How does a small protein grip a surface that is largely backbone and polar side chains? This site, on a DUF4286 family protein from Porticoccaceae, combines a strand, a glycine-rich loop and a helix studded with charges. Any polar group a binder covers there loses its water and needs something in return. All structures and outcomes here are computed, so each shift in binding is a prediction, never a measurement.

The target: MLIYEVNLTVNDDVAKEYKAWLKTHIDEILAIDGFHAAKMYQRDSDEAGGNGECWTIHYFLESREALNNYFDLHAEKMREDGLKRFGGKFSASRKVLEPMEKFVRSGEDFLQGE

The starting 70-residue minibinder: GKKPSSKSMMLFQYVLWMVKKGKSLEEVLAQLRANGVDVSKYKSKKDIYAALKRWAEANGMDIDDALPPI

The two are predicted to dock like this:
């Protein structure tokens, strides 16, 4: 399991249209072999200087090989679509996250609950 | 650490894409002028790419991996 993280900053004046496009874009990516799910998050707007939306997408993939296949066969065409529509009004960066360990609350909360 | 503004990053990524896509020099210069950049010293797309490379390096980026990911 691998997480492909995309960090977006999107100008306020296109944010609504961009988000509608982004939902369709995410659906297209999830149809590619090896992609399982996506989660979308909002980051604090301080990164956009108060004039933009800051969104993060986590794509859950089965392997690094699946991600490399996406880059080799699909990413350029999909990037071109976004740049033709919104070029100059958004920026993006990426990270790849590999799982290490998962920590969960133990059952030792002694029934004190919340 | 210094961080580029959101507007500078948006312009950088768009202009880099325009150059790599093969847009004309005039199209690229028009985009730069529209964003307040003095373009008088850029006589070719090679001049513009060299400036983009210096900007990327100044901001800790590898220009070969600087197009906006999706």
């Amino acid at each position: 399991m691998l997480i492909y993280e995309v960090n977006l900053t999107v100008n306020d004046d296109v944010a609504k249209e961009y988000k509608a496009w982004l939902k369709t874009h995410i659906d297209e990516i999830l149809a590619i072999d090896g992609f399982h799910a996506a989660k979308m998050y909002q980051r604090d707007s301080d990164e956009a200087g108060g004039n933009g939306e800051c969104w993060t997408i986590h794509y859950f993939l089965e392997s690094r090989e699946a991600l490399n296949n996406y880059f080799d066969l699909h990413a350029e065409k999909m990037r071109e679509d976004g740049l033709k529509r919104f070029g100059g009004k958004f920026s993006a960066s990426r990270k790849v996250l590999e799982p290490m360990e998962k920590f969960v609350r133990s059952g030792e909360d002694f029934l004190q609950g919340e | 650490g210094k961080k580029p503004s959101s507007k500078s990053m948006m312009l950088f990524q768009y202009v880099l894409w325009m150059v790599k896509k093969g847009k004309s020099l005039e199209e690229v210069l028009a985009q730069l002028r529209a964003n307040g950049v003095d373009v008088s010293k850029y006589k070719s797309k090679k001049d513009i790419y060299a400036a983009l490379k210096r900007w990327a390096e100044a901001n800790g980026m590898d220009i070969d991996d600087a197009l906006p990911p999706i």

Each round changes the parent sequence, meaning the best binder so far.

## Round 1: Positions 13, 14 and 65

What happens with methionine in place of Gln13, serine in place of Tyr14 and tryptophan in place of Asp65? On the target, Gln13 touches Ser91 and hydrogen-bonds to the Ala92 backbone, Tyr14 covers Gly87 and Gly88, and Asp65 pairs with Arg94.

Predicted affinity is far lower, and no reliable binding arrangement emerges. The blame cannot be divided among the three.

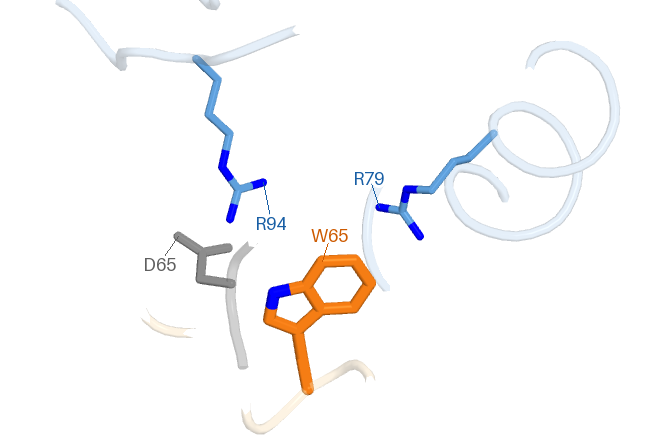
Tryptophan in place of Asp65, overlaid on the parent's pose near Arg79 and Arg94, with the old side chain gray, the new one orange and target residues blue. In every panel, a dashed line is a polar contact in that particular model; a bond that most other predictions lack is treated as absent in the text.

## Round 2: Leucine and isoleucine

How does the binder take leucine in place of Gln13, isoleucine in place of Leu67 and leucine in place of Ile70? Near the binder's tail, Leu67 touches the target's Arg79, while terminal Ile70 meets His25, Met78 and Arg79.

The modelled interface deteriorates. Leu13 lies against the target's Ser91 and Ala92 without the hydrogen bond, Ile67 adds Leu83, and Leu70 reaches Trp21 and Phe90. The added greasy contacts apparently do not make up for what is disturbed.

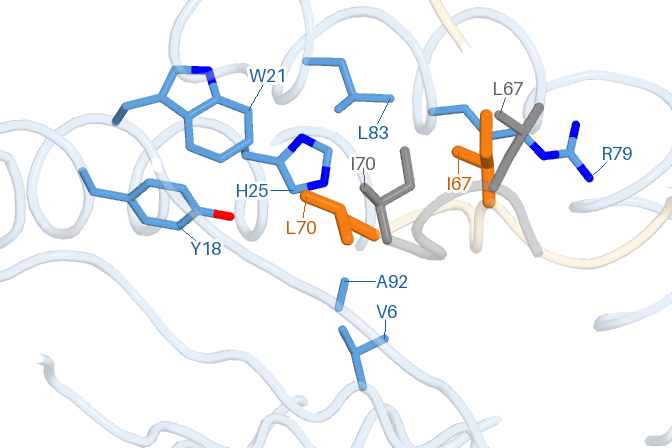
Leucine in place of Ile70 and isoleucine in place of Leu67, with target Trp21, His25, Arg79 and Leu83.

## Round 3: Position 21

What about asparagine in place of Lys21, which forms a salt bridge from the binder's first helix to the target's Glu80?

Predicted affinity is essentially unchanged, and the parent stays. Asn21 makes no lasting contact, so the bridge seems to be worth little, perhaps because water competes for both charges.

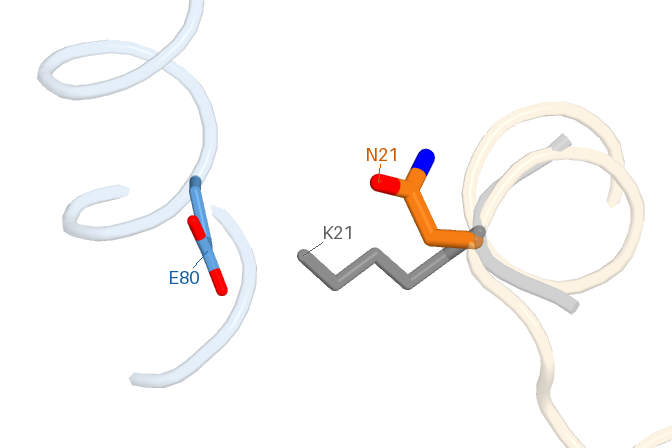
Asparagine in place of Lys21, with target Glu80.

## Round 4: Arginine at 13

What follows from arginine in place of Gln13, the first-helix residue that meets the target's strand at Ser91 and Ala92?

The modelled interface deteriorates sharply, leaving no trustworthy pose. A long, charged side chain may be hard to accommodate against this strand.

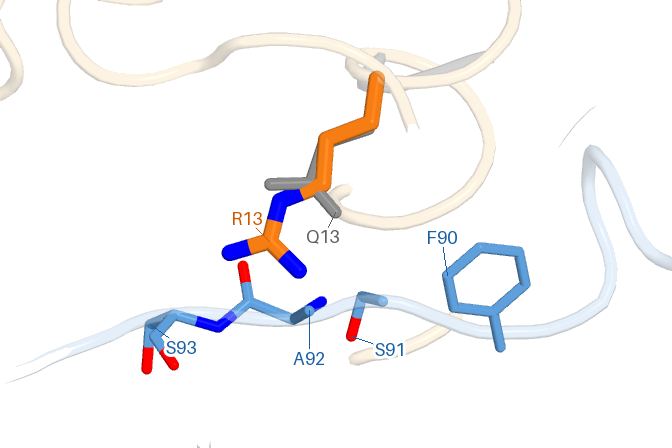
Arginine in place of Gln13, overlaid on the parent's pose beside target Phe90 to Ser93.

## Round 5: Position 14

What does serine in place of Tyr14 do alone? The tyrosine lies over the target's Gly87 and Gly88.

Predicted affinity is lower. Ser14 reaches only Gly87. Glycines leave their backbone exposed, and a broad ring probably covers it better than serine can.

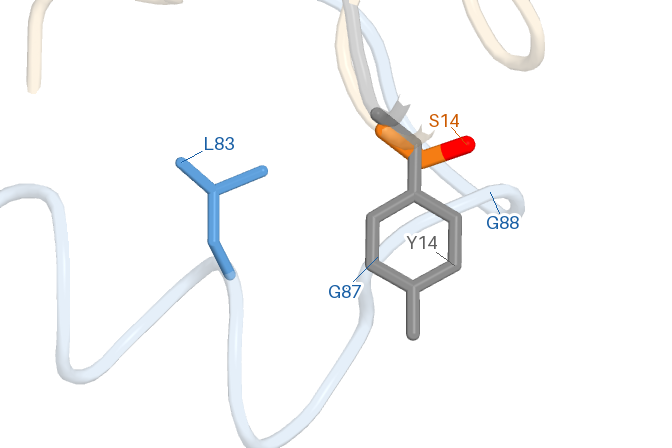
Serine in place of Tyr14, with target Leu83, Gly87 and Gly88.

## Round 6: Glycine at 13

And glycine in place of Gln13, which removes the side chain that bonds to the target's Ala92?

The modelled interface holds about level, and the parent is kept. Gly13 only grazes the target's Leu83, while the binder's Trp17 picks up Glu80. Set beside arginine, this suggests that an ill-fitting side chain costs more here than a missing hydrogen bond.

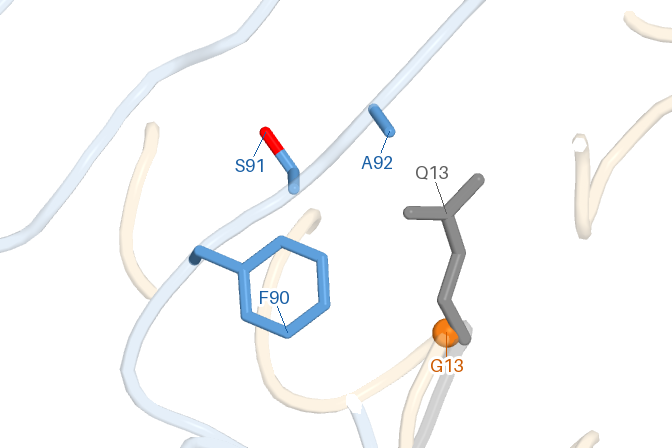
Glycine in place of Gln13, with target Phe90, Ser91 and Ala92.

## Round 7: Both ends

What comes of aspartate in place of Ser6, arginine in place of Leu67 and valine in place of Ile70? Ser6 brushes the target's Thr9, Glu47 and Ala48, and the other two lie against its Arg79.

Predicted affinity is much lower, with no dependable pose. Repulsion is plausible, since aspartate would sit near Glu47 and arginine near Arg79, but neither is tested alone.

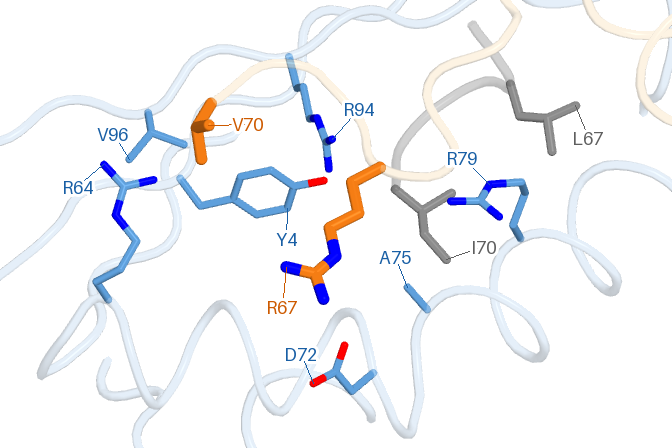
Valine in place of Ile70 and arginine in place of Leu67, overlaid on the parent's pose near target Tyr4, Arg79 and Arg94.

## Round 8: Positions 6, 9 and 37

What about alanine in place of Ser6, asparagine in place of Met9 and asparagine in place of Val37? Ser6 skims the target around Ala48, Met9 rests on its Ser91, and Val37 sits in a loop without a partner.

The modelled interface improves, and this becomes the parent. Ala6 settles against Ala48, Asn9 only skims Ser91, and Asn37 has no regular contact. The small nonpolar fit at 6 may help, though credit belongs to the set.

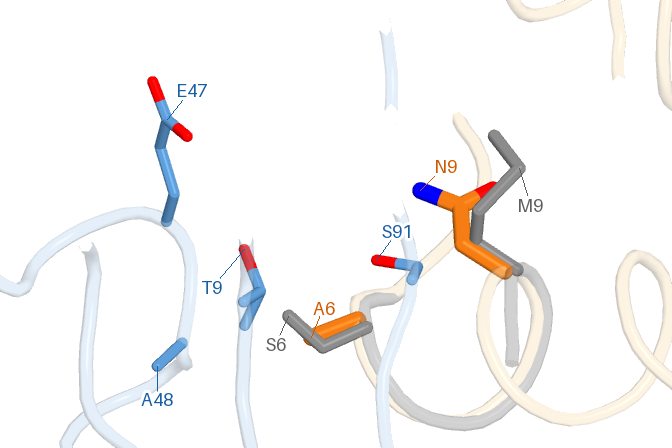
Alanine in place of Ser6 and asparagine in place of Met9, with target Thr9, Glu47, Ala48 and Ser91.

## Round 9: Position 6 and the prolines

How does the binder fare with tyrosine in place of Ala6, aspartate in place of Pro68 and leucine in place of Pro69? Ala6 touches the target's Ala48. In this parent, Pro68 lies along its Ala92 to Arg94, and Pro69 meets Tyr70, Phe71, Ala75 and Arg79.

Predicted affinity is far lower, and the binder shifts. Tyr6 adds Thr9 and Asp68 makes backbone hydrogen bonds with Arg79 and Arg94, but Leu69 hardly engages. Losing both rigid prolines may loosen the tail.

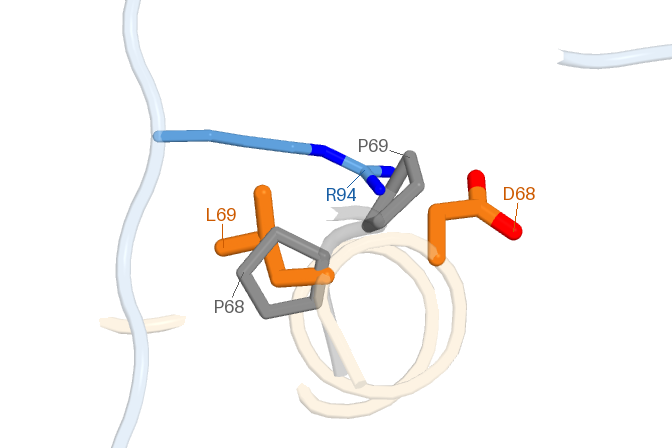
Leucine in place of Pro69 and aspartate in place of Pro68 near target Arg94, with the old binder overlaid on the new pose.

## Round 10: Position 68

What does glycine in place of Pro68 do by itself, where the ring rests on the target's Ala92, Ser93 and Arg94?

The modelled interface deteriorates. Gly68 barely reaches Arg79 and Arg94, and the binder's Asp65 and Leu67 lose their partners. Glycine's flexibility probably unsettles this stretch.

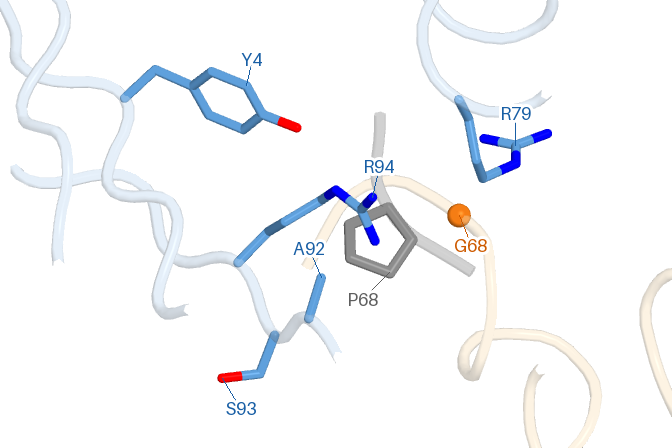
Glycine in place of Pro68, with target Arg79 and Ala92 to Arg94.

## Round 11: Positions 6, 37 and 41

What about serine in place of Ala6, valine in place of Asn37 and arginine in place of Lys41? Only Ala6 touches the target, at Ala48.

Predicted affinity is lower. Ser6 hydrogen-bonds to the Ala48 backbone, while both loop residues remain unengaged. That bond may not repay the cost of taking a hydroxyl out of water.

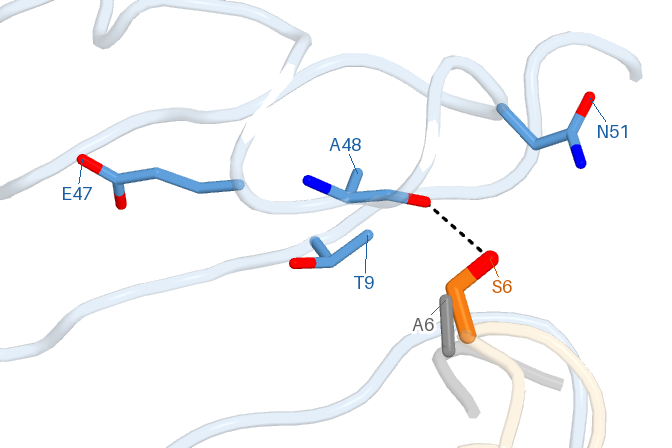
Serine in place of Ala6, with target Thr9, Glu47, Ala48 and Asn51.

## Round 12: Positions 6, 41 and 55

What if serine in place of Ala6 and arginine in place of Lys41 come with phenylalanine in place of Trp55? Ala6 meets the target's Ala48, while Lys41 and third-helix Trp55 have no partner.

The modelled interface deteriorates. Ser6 again bonds to Ala48, and the others stay clear. Since Arg41 also recurs, serine cannot be singled out.

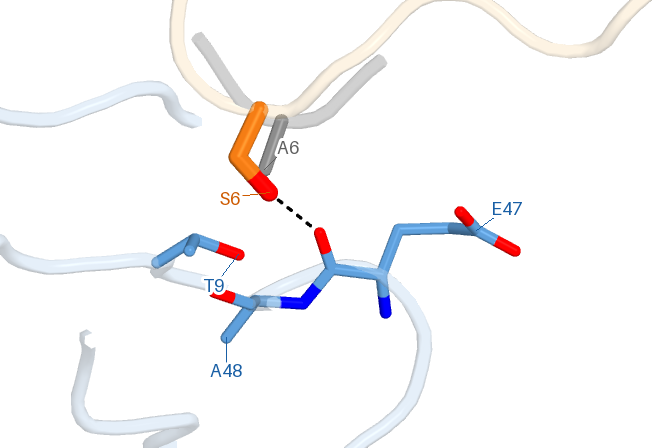
Serine in place of Ala6, with target Thr9, Glu47 and Ala48.

## Round 13: Along the first helix

What follows from serine in place of Ala6, methionine in place of Asn9 and aspartate in place of Lys21? The old residues respectively touch the target's Ala48, graze Ser91 and pair with Glu80.

Predicted affinity comes out lower. Ser6 bonds to the Glu47 backbone, Met9 rests on Ser91, and Asp21 sits near Glu80. Those like charges may repel, and serine at 6 is again a suspect.

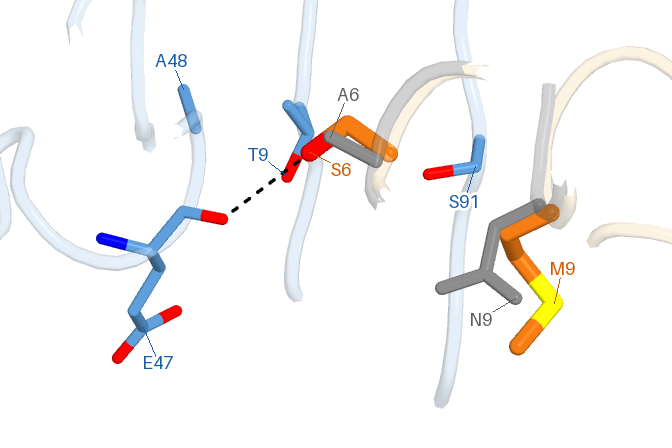
Serine in place of Ala6 and methionine in place of Asn9, with target Thr9, Glu47, Ala48 and Ser91.

## Round 14: Position 45

What about alanine in place of Lys45, a third-helix residue with no regular target contact?

Predicted affinity is higher, and the change is carried forward. Ala45 touches nothing on the target either, but the binder's Asn35 and Asn37 now hydrogen-bond to the backbones of Gly87 and Gly88, while Asp65 loses its salt bridge. The effect seems indirect, perhaps a subtle reseating of the binder.

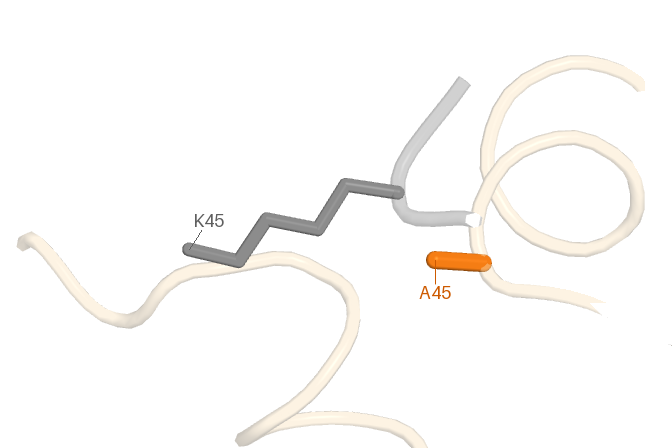
Alanine in place of Lys45, with the old binder overlaid on the new pose and no target residue close enough to draw.

## Round 15: Positions 9, 21 and 34

What comes of methionine in place of Asn9, asparagine in place of Lys21 and lysine in place of Ala34? Asn9 grazes the target's Ser91, Lys21 pairs with its Glu80, and second-helix Ala34 has no partner.

The modelled interface deteriorates. Met9 skims Ser91 and Ala92, Asn21 scarcely meets Glu80, and Lys34 stays clear. Asn21 was neutral in an earlier parent, so these contacts offer no clear explanation.

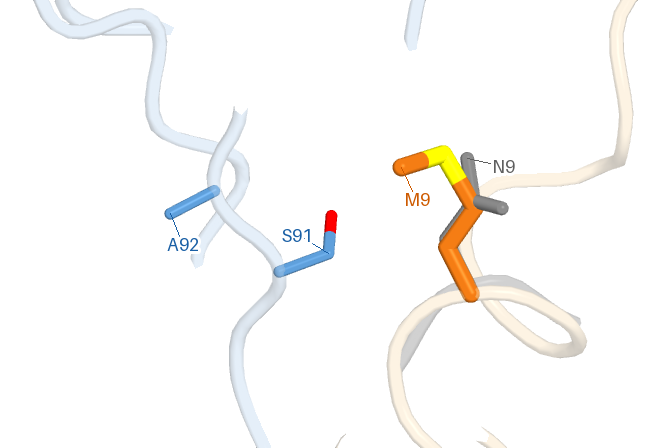
Methionine in place of Asn9, with target Ser91 and Ala92.

## Round 16: Positions 10, 67 and 68

How does the binder take isoleucine in place of Met10, isoleucine in place of Leu67 and lysine in place of Pro68? Met10 spans the target's Thr9 to Asn11 and Lys89 to Ser91, while the other two have lost contact in this parent.

Predicted affinity is higher, and all three are kept. Ile10 sits against the target's Gly88 to Ser91, and Ile67 and Lys68 remain unengaged. A compact, less flexible side chain may suit position 10, though that change is not isolated.

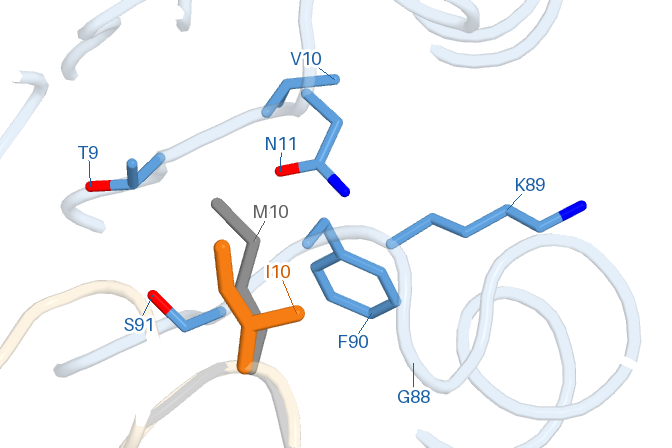
Isoleucine in place of Met10, with target Thr9 to Asn11 and Gly88 to Ser91.

## What the target wants

The best design comes from round 16, with far higher predicted affinity than the start: GKKPSAKSNILFQYVLWMVKKGKSLEEVLAQLRANGNDVSKYKSAKDIYAALKRWAEANGMDIDDAIKPI

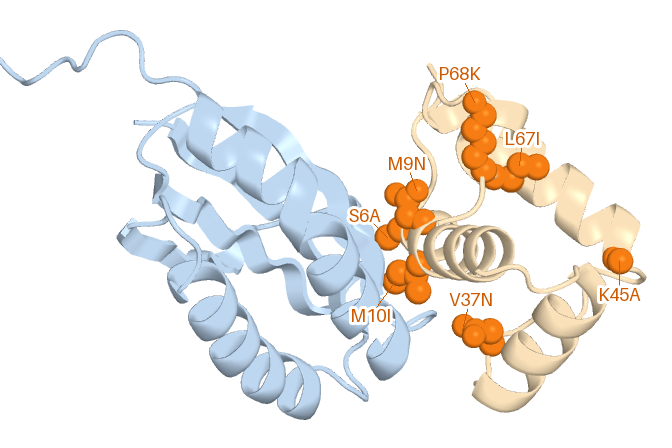
The final complex, with the target pale blue, the binder pale orange and side chains that differ from the start as orange spheres.

The predictions favor an interface carried by the binder's first helix. It places nonpolar Ile10 against the target's Gly88 to Ser91, the ring of Tyr14 over the glycine loop, and Trp17, never varied here, across Glu80, Leu83 and Lys84. The binder's Asn35 and Asn37 supply hydrogen bonds to that loop's backbone.

Gln13 and Lys21 make polar contacts, though each could be given up alone in the starting design. Alanine is favored at binder position 45 and, less certainly, at 6, as is asparagine at 9. The tail ends up touching the target only through Ile70, at Glu76.

The predictions argue against arginine at 13, serine at 14, and glycine at 68 while the tail is engaged. More tentatively, they discourage placing like charges beside the target's Glu47, Arg79 or Glu80.